Phe33 was the most distinctive residue of the site: an aromatic side chain carried on a loop of the target, open to contact from a binder. Around it the target presented a strongly basic helical surface, with Arg14, Lys32, Arg40 and Arg41, interrupted by greasier ground at Leu29, Tyr21, Cys17 and Val44. Glu30 and Glu52 were the acidic exceptions. The target was a four helix bundle protein, and the chain studied may be one domain of it.

Target sequence: MHKFKELEIWKKSRLYCSKIYSETAIFPLEEKFGLTNQLRRASVSIASNIAEGSSRSSNKDFSRFLEIAIGSAYEVETQLLISNDLGFLNEDKVVELTNELNEIIKMISRFRSTLKLNDV

The binder was a minibinder of 64 residues, built from two helices joined by a loop.

Starting design: GVEYLKKQIAVIEKYIATLKKELEEEKKKGGRMVLVYEFEIELEEPELAAVKKMLEEAEEEEKQ

Modelled complex:
């Protein structure tokens, strides 16, 4: 139940959070309570929902939290695009971060598809 | 400069204080955001410490 730190999807999501924090450290200071905080929170929510889901006793609940984690990932992608639109993040970085994010989404989706929902 | 670093510290400290207040409220109601707030604080505090160190170094250079 507290083995979420061994999950590859959690490890990758945690490392991704660190990348988002590093990349947003140079955003305008005025965005600290705005886009910077929103982007950071969305990225943290990916890892946090994986951890929360893994603590649940049923695979149905785990699957639901993984769905929420994927929703948070789409939120990150949207906010990365907005960051580029506003000139805070260049195109090369947006592509890099989006590609990594899409790989994480695929990993979560694959993991979710392997869960046995035997309490149907 | 020194003035910008002081501004940066004040903004980060205000944000961390907000997170800590939200964390305490979330803990009281047993809400689901506890892990989010805890992780956010864990990631913000090293950033604050780094900026404080930069300020100390900048202030020491001004004394020379």

In the starting model, helix 1 of the binder ran past Leu29, Lys32 and Phe33, while helix 2 covered Tyr21, Val44 and the arginines. Nothing here was tested at the bench: the structures were computed, and every effect on binding is a model's prediction. Each variant was compared with the parent sequence, meaning the best design so far, and replaced it only if it was ranked higher.

### Y15P

The first mutation replaced Tyr15, in the middle of helix 1. In the parent sequence this tyrosine lay against Lys32, Phe33 and Asn37 of the target. With Y15P, the association of this binder with the target was predicted to deteriorate. The model gave no reliable placement for the variant, so no contacts can be assigned to Pro15. A likely reason is that proline fits poorly inside a helix, and it also removes the aromatic ring.

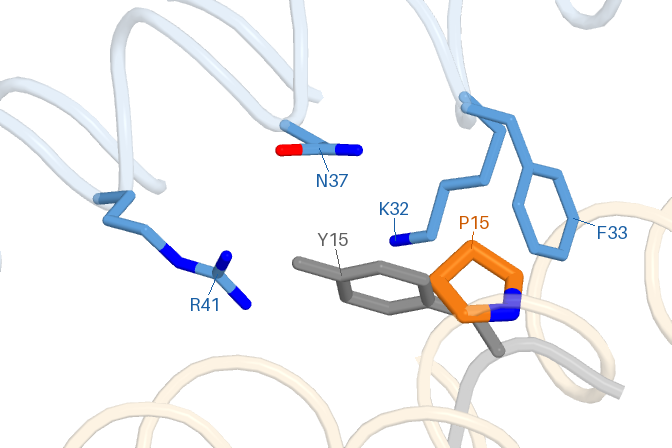
Y15P laid onto the parent pose, with the old side chain in gray, the new one in orange and the target's Lys32, Phe33, Asn37 and Arg41 in blue. In every panel, a dashed line is a polar contact in that particular model; the text follows the consensus of the predictions, so the two can differ.

### Y15D, L35H and F39K

This variant combined three mutations. Tyr15 held the contacts just described; Leu35, on helix 2, made only marginal contact with Ser48, Ala51 and Glu52; and Phe39, also on helix 2, sat against Cys17 and Val44. Together, Y15D, L35H and F39K probably impaired binding, according to the model. The new side chains could not be placed with confidence. Two of the three mutations put a charged group where an aromatic one had been, which may have cost nonpolar contact, but the shares of the three cannot be separated.

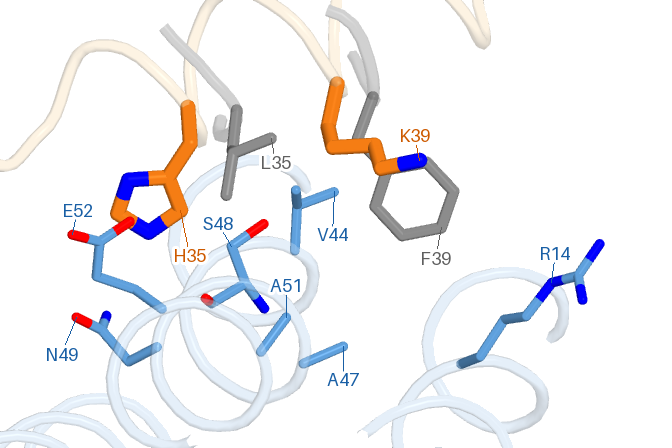
F39K and L35H, with the target's Arg14, Val44, Ala47, Ser48, Asn49, Ala51 and Glu52.

### E47I

Glu47, on helix 2, formed a salt bridge with Arg40 of the target. If E47I had gone ahead, the parent sequence would have remained the better predicted binder of the target. No dependable pose was obtained for Ile47. Isoleucine carries no charge, so the loss of the partner for Arg40 is the simplest explanation.

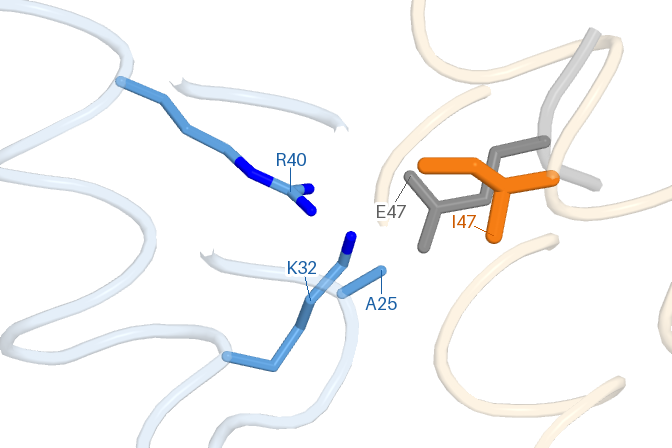
E47I, with the target's Ala25, Lys32 and Arg40.

### L43V

Leu43, on helix 2, rested against Tyr21 of the target. With L43V, the association of this binder with the target again seemed to deteriorate in the model's ranking. The position of Val43 was not resolved reliably. Valine is nonpolar like leucine but shorter, so it may have filled the space beside Tyr21 less well.

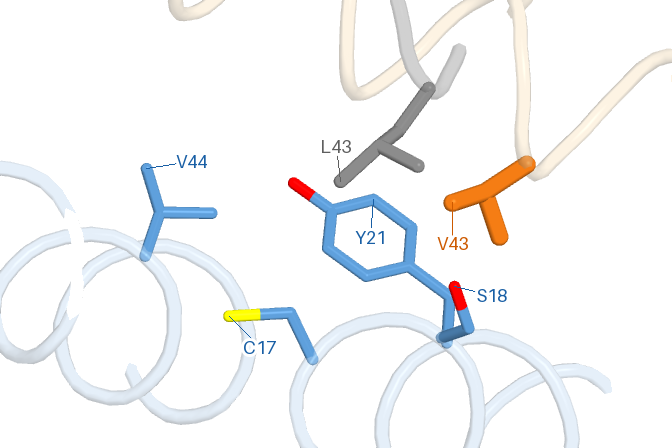
L43V, with the target's Cys17, Ser18, Tyr21 and Val44.

### K14R, F39Y and L43E

Three residues changed at once. Lys14, on helix 1, lay along Phe33; Phe39 contacted Cys17 and Val44; and Leu43 contacted Tyr21. The combination of K14R, F39Y and L43E probably impaired binding, as far as the prediction goes. None of the three new residues had a trustworthy position. L43E introduced a charge in place of a nonpolar contact with Tyr21, which could have been unfavorable, but no single mutation can be held responsible.

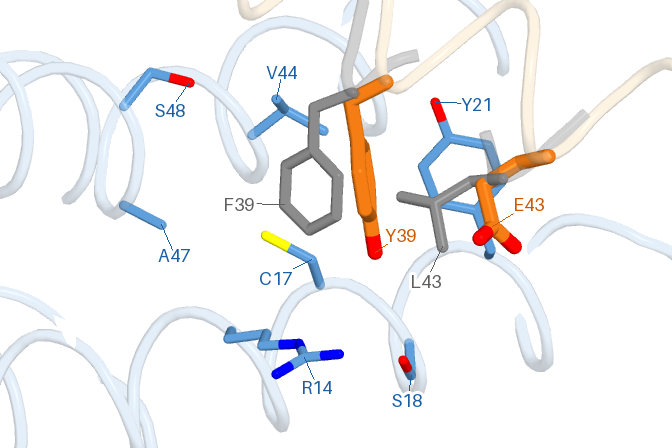
F39Y and L43E, with the target's Arg14, Cys17, Ser18, Tyr21, Val44, Ala47 and Ser48.

### L35R

Here Leu35 was changed alone. In the parent sequence it made only slight contact with Ser48, Ala51 and Glu52. If L35R went ahead, the parent sequence would be outperformed as a binder of the target, the model predicted, and this variant became the new parent. Arg35 lay more firmly against Ser48 and Ala51. Elsewhere, Tyr15 gained a hydrogen bond to Asn37, and Glu47 a salt bridge with Lys32. The longer side chain probably reached more of the target's surface than leucine had.

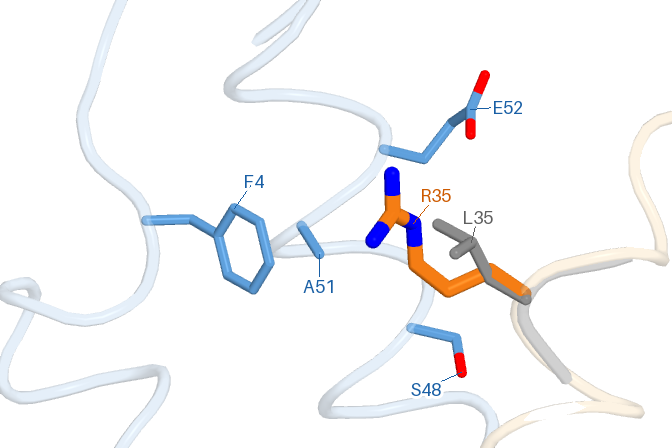
L35R, with the target's Phe4, Ser48, Ala51 and Glu52.

### E40M

Glu40, on helix 2, touched Arg41 and Val44 and formed a salt bridge with Arg41. With E40M, the association of this binder with the target seemed to improve, by the model's estimate, and the mutation was carried forward. Met40 contacted Arg40, Arg41 and Val44. Away from the mutation, Thr18 came against Phe33 and Met33 against Arg41. The salt bridge was given up, but methionine's long nonpolar chain may have suited Val44 and the carbon-rich stems of the arginines better.

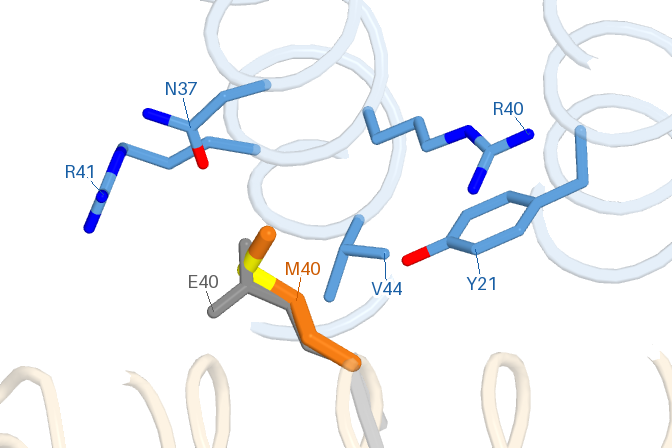
E40M, with the target's Tyr21, Asn37, Arg40, Arg41 and Val44.

### I12T and Y15M

Both mutations lay on helix 1. Ile12 only grazed Lys32, whereas Tyr15 lay against Lys32, Phe33 and Asn37 and was hydrogen-bonded to Asn37. Together, I12T and Y15M probably improved binding, according to the prediction, and both were kept. Thr12 still only grazed Lys32. Met15 kept all three neighbors of the tyrosine but lost the hydrogen bond. Tyr4 now met Leu29 and Phe39 met Arg14, while Val11 lost Leu29 and Met33 lost Arg41. Flexible, nonpolar methionine evidently could replace the ring here, though the gain belongs to the pair.

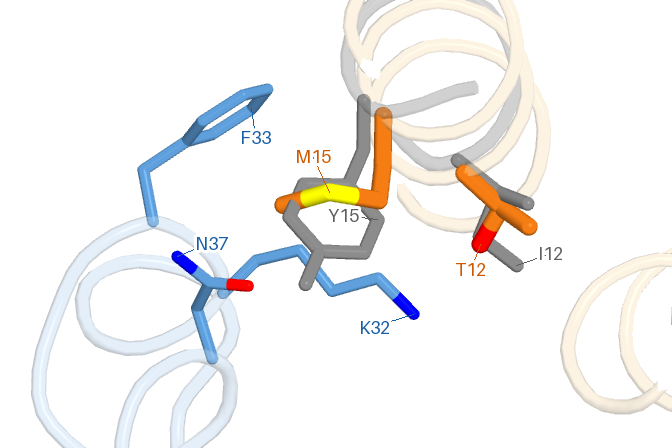
Y15M and I12T, with the target's Lys32, Phe33 and Asn37.

### T18K, R32N and V36K

Thr18, on helix 1, touched Phe33; Arg32, in the binder's loop, had no steady partner on the target; and Val36, on helix 2, touched Val44. If T18K, R32N and V36K went ahead together, the parent sequence would be outperformed as a predicted binder of the target, so all three were retained. Lys18 kept Phe33, Asn32 met Glu52 and Phe65, and Lys36 reached Arg41 and Val44 and hydrogen-bonded to Ser45. Both lysines lay near the like charge of Arg41, and Glu42 lost its salt bridge with Arg14. The added contacts may have outweighed these costs, but the contribution of each mutation is unknown.

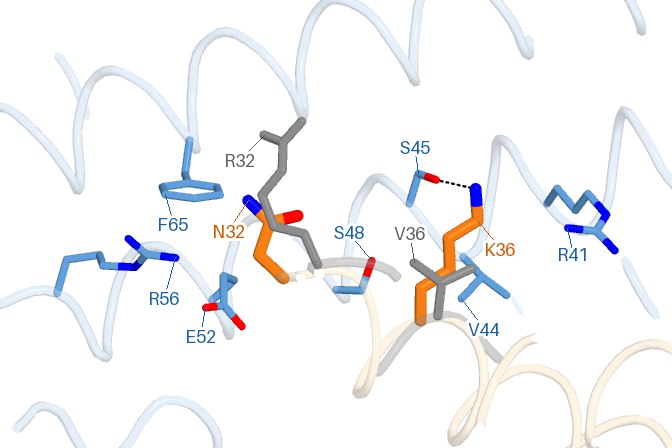
V36K and R32N, with the target's Arg41, Val44, Ser45, Ser48, Glu52, Arg56 and Phe65.

### K7R, F39L and M54Q

Lys7, on helix 1, made slight contact with Leu29; Phe39 sat against Val44 and Ser48; and Met54, on helix 2, had no steady contact. With K7R, F39L and M54Q, the association of this binder with the target seemed to improve in the model, and the triple variant became the parent sequence. Arg7 lay against Leu29 and formed a salt bridge with Glu30. Leu39 touched Arg14 and Val44, Gln54 remained without a steady partner, and Glu42 regained its salt bridge with Arg14. The new charge pairing at Glu30 is a plausible source of the gain, though the mutations were not tested apart.

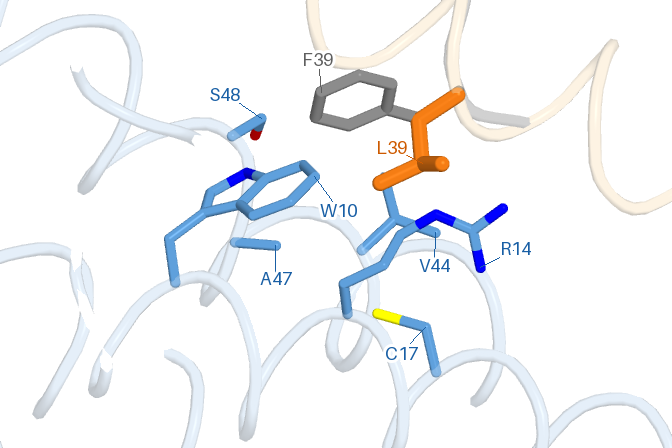
F39L, with the target's Arg14, Val44, Trp10, Cys17, Ala47 and Ser48.

### Q8V, E22D and L39Q

Gln8, on helix 1, contacted Leu29; Glu22, near the end of the same helix, formed a salt bridge with Arg41; and Leu39 lay against Arg14 and Val44. The combination of Q8V, E22D and L39Q probably impaired binding, and the predicted loss was large. The model offered no dependable position for the new residues. L39Q placed a polar group beside Val44, and E22D shortened an acidic side chain; either could have contributed, but the result does not distinguish them.

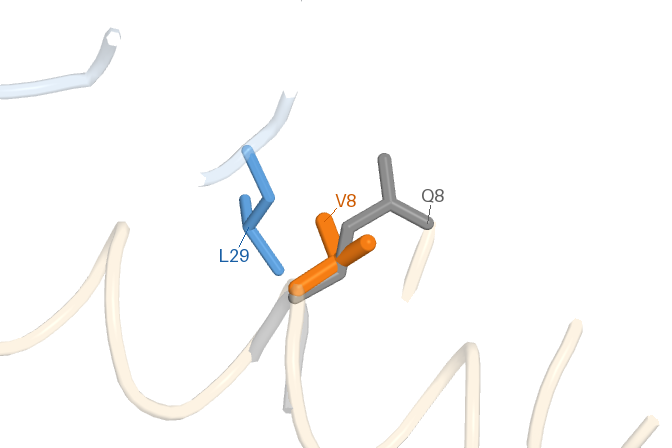
Q8V laid onto the parent pose, with the target's Leu29.

### K36L

Lys36 contacted Arg41 and Val44, hydrogen-bonded to Ser45 and lay close to the like charge of Arg41. If K36L went ahead, the parent sequence would be roughly matched as a predicted binder of the target, and it was left unchanged. Leu36 touched Arg41 and Ser45. Glu22 lost its salt bridge with Arg41, and Asn32 lost Phe65. Relief from like charges at positions 18 and 36 may have offset the lost contacts.

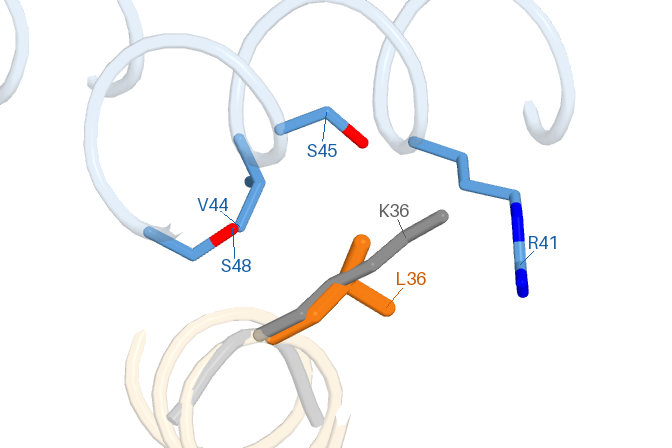
K36L, with the target's Arg41, Val44, Ser45 and Ser48.

### E44F

Glu44, on helix 2, lay beside Tyr21 and formed salt bridges with Lys32 and Arg40. With E44F, the association of this binder with the target was predicted to deteriorate severely. Phe44 could not be placed reliably. The mutation removed a negative charge from between two basic residues, and an uncharged ring could not replace it.

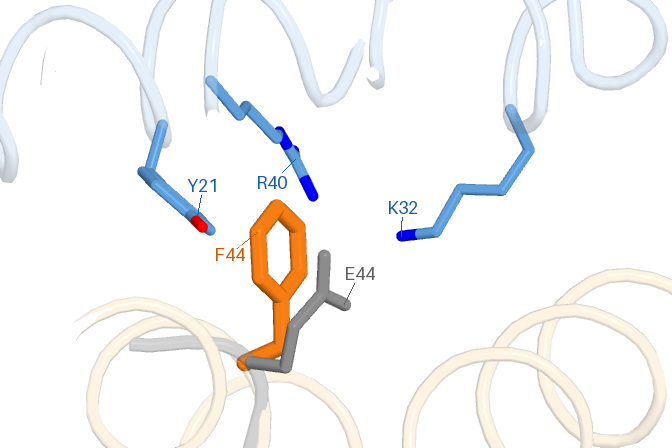
E44F laid onto the parent pose, with the target's Tyr21, Lys32 and Arg40.

### K14A

Lys14 lay along Phe33. K14A probably made almost no difference to binding, in the model's view, and the parent sequence stood. Ala14 still touched Phe33, which suggests that the longer, charged chain of lysine added little there.

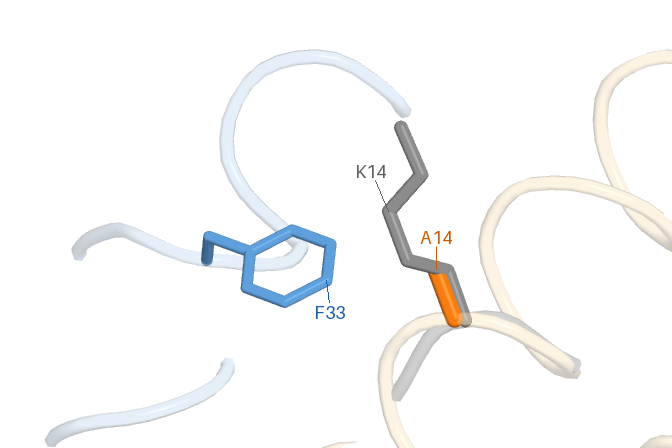
K14A, with the target's Phe33.

### N32T

Asn32, in the loop, contacted Glu52 and Phe65. If N32T went ahead, the parent sequence would be about matched as a binder of the target, by prediction, so it was not replaced. Thr32 made the same two contacts. Both residues are small and polar, which may be why they were nearly interchangeable.

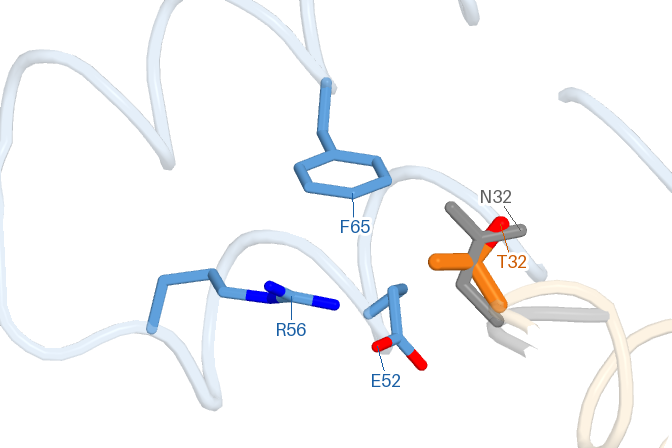
N32T, with the target's Glu52, Arg56 and Phe65.

### L39G

Leu39 lay against Arg14 and Val44. With L39G, the association of this binder with the target seemed, in the model, to deteriorate greatly. No confident position emerged for Gly39. Glycine has no side chain to fill the place of leucine, and it also tends to loosen a helix.

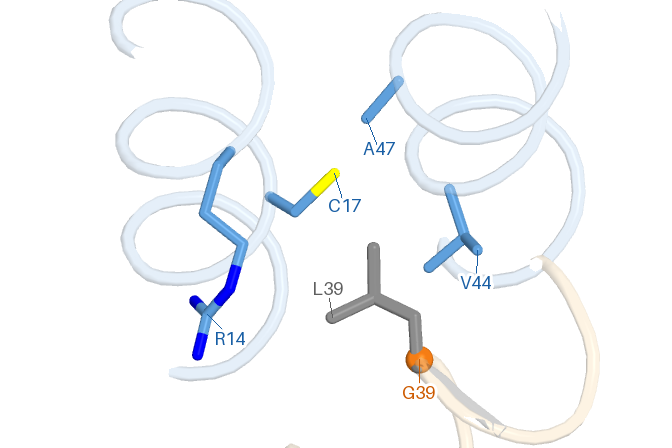
L39G laid onto the parent pose, with the target's Arg14, Cys17, Val44 and Ala47.

### Y4F

Tyr4, near the start of helix 1, made only slight contact with Leu29. Y4F probably made little difference to binding, according to the model, and was not carried forward. Phe4 kept the same slight contact, so the tyrosine's hydroxyl appeared to matter little.

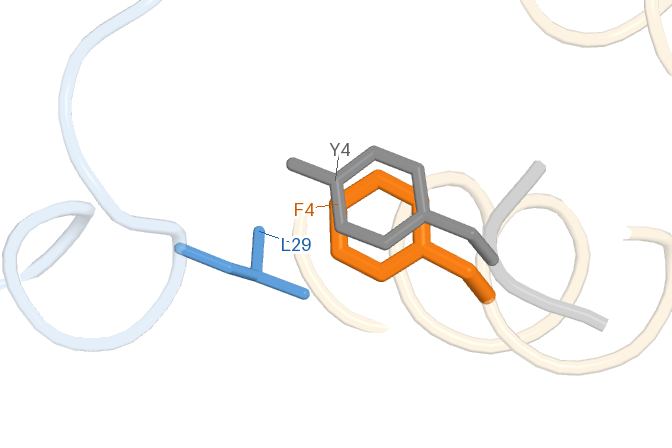
Y4F, with the target's Leu29.

### The final design and what the target wanted

The best design overall was the parent sequence that arose from K7R, F39L and M54Q, with the earlier retained mutations. It was predicted to bind far better than the starting design.

Final design: GVEYLKRQIAVTEKMIAKLKKELEEEKKKGGNMVRKYELMIELEEPELAAVKKQLEEAEEEEKQ

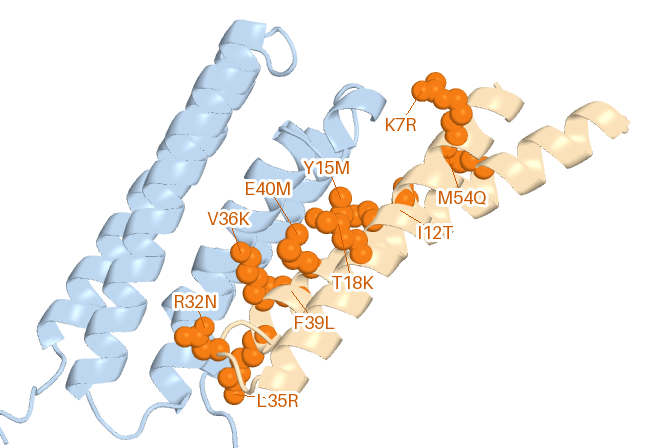
The whole final complex, with the target in pale blue, the binder in pale orange and the side chains that differ from the start as orange spheres.

The predictions favored a binder that answered the target's basic surface with acids on helix 2. Glu44 and Glu47 faced Lys32 and Arg40, and replacing either with a nonpolar residue was unfavorable. Glu42 and Glu22 paired with Arg14 and Arg41, but neither was tested alone. Acid was not needed everywhere, since methionine was preferred to glutamate at position 40.

Between the charges, the predictions favored nonpolar side chains of adequate size: leucine at 43 against Tyr21, and leucine at 39 against Arg14 and Val44. Valine at 43 and glycine at 39 were both unfavorable. At position 15, methionine served well beside Phe33, though it was tested only with I12T; proline there is best avoided.

Arginine was favored at 35, where it finally paired with Glu52, and perhaps at 7, near Glu30, although K7R came with other mutations. Positions 4, 14, 32 and 36 tolerated the single substitutions tried, which leaves them the freest places for further change.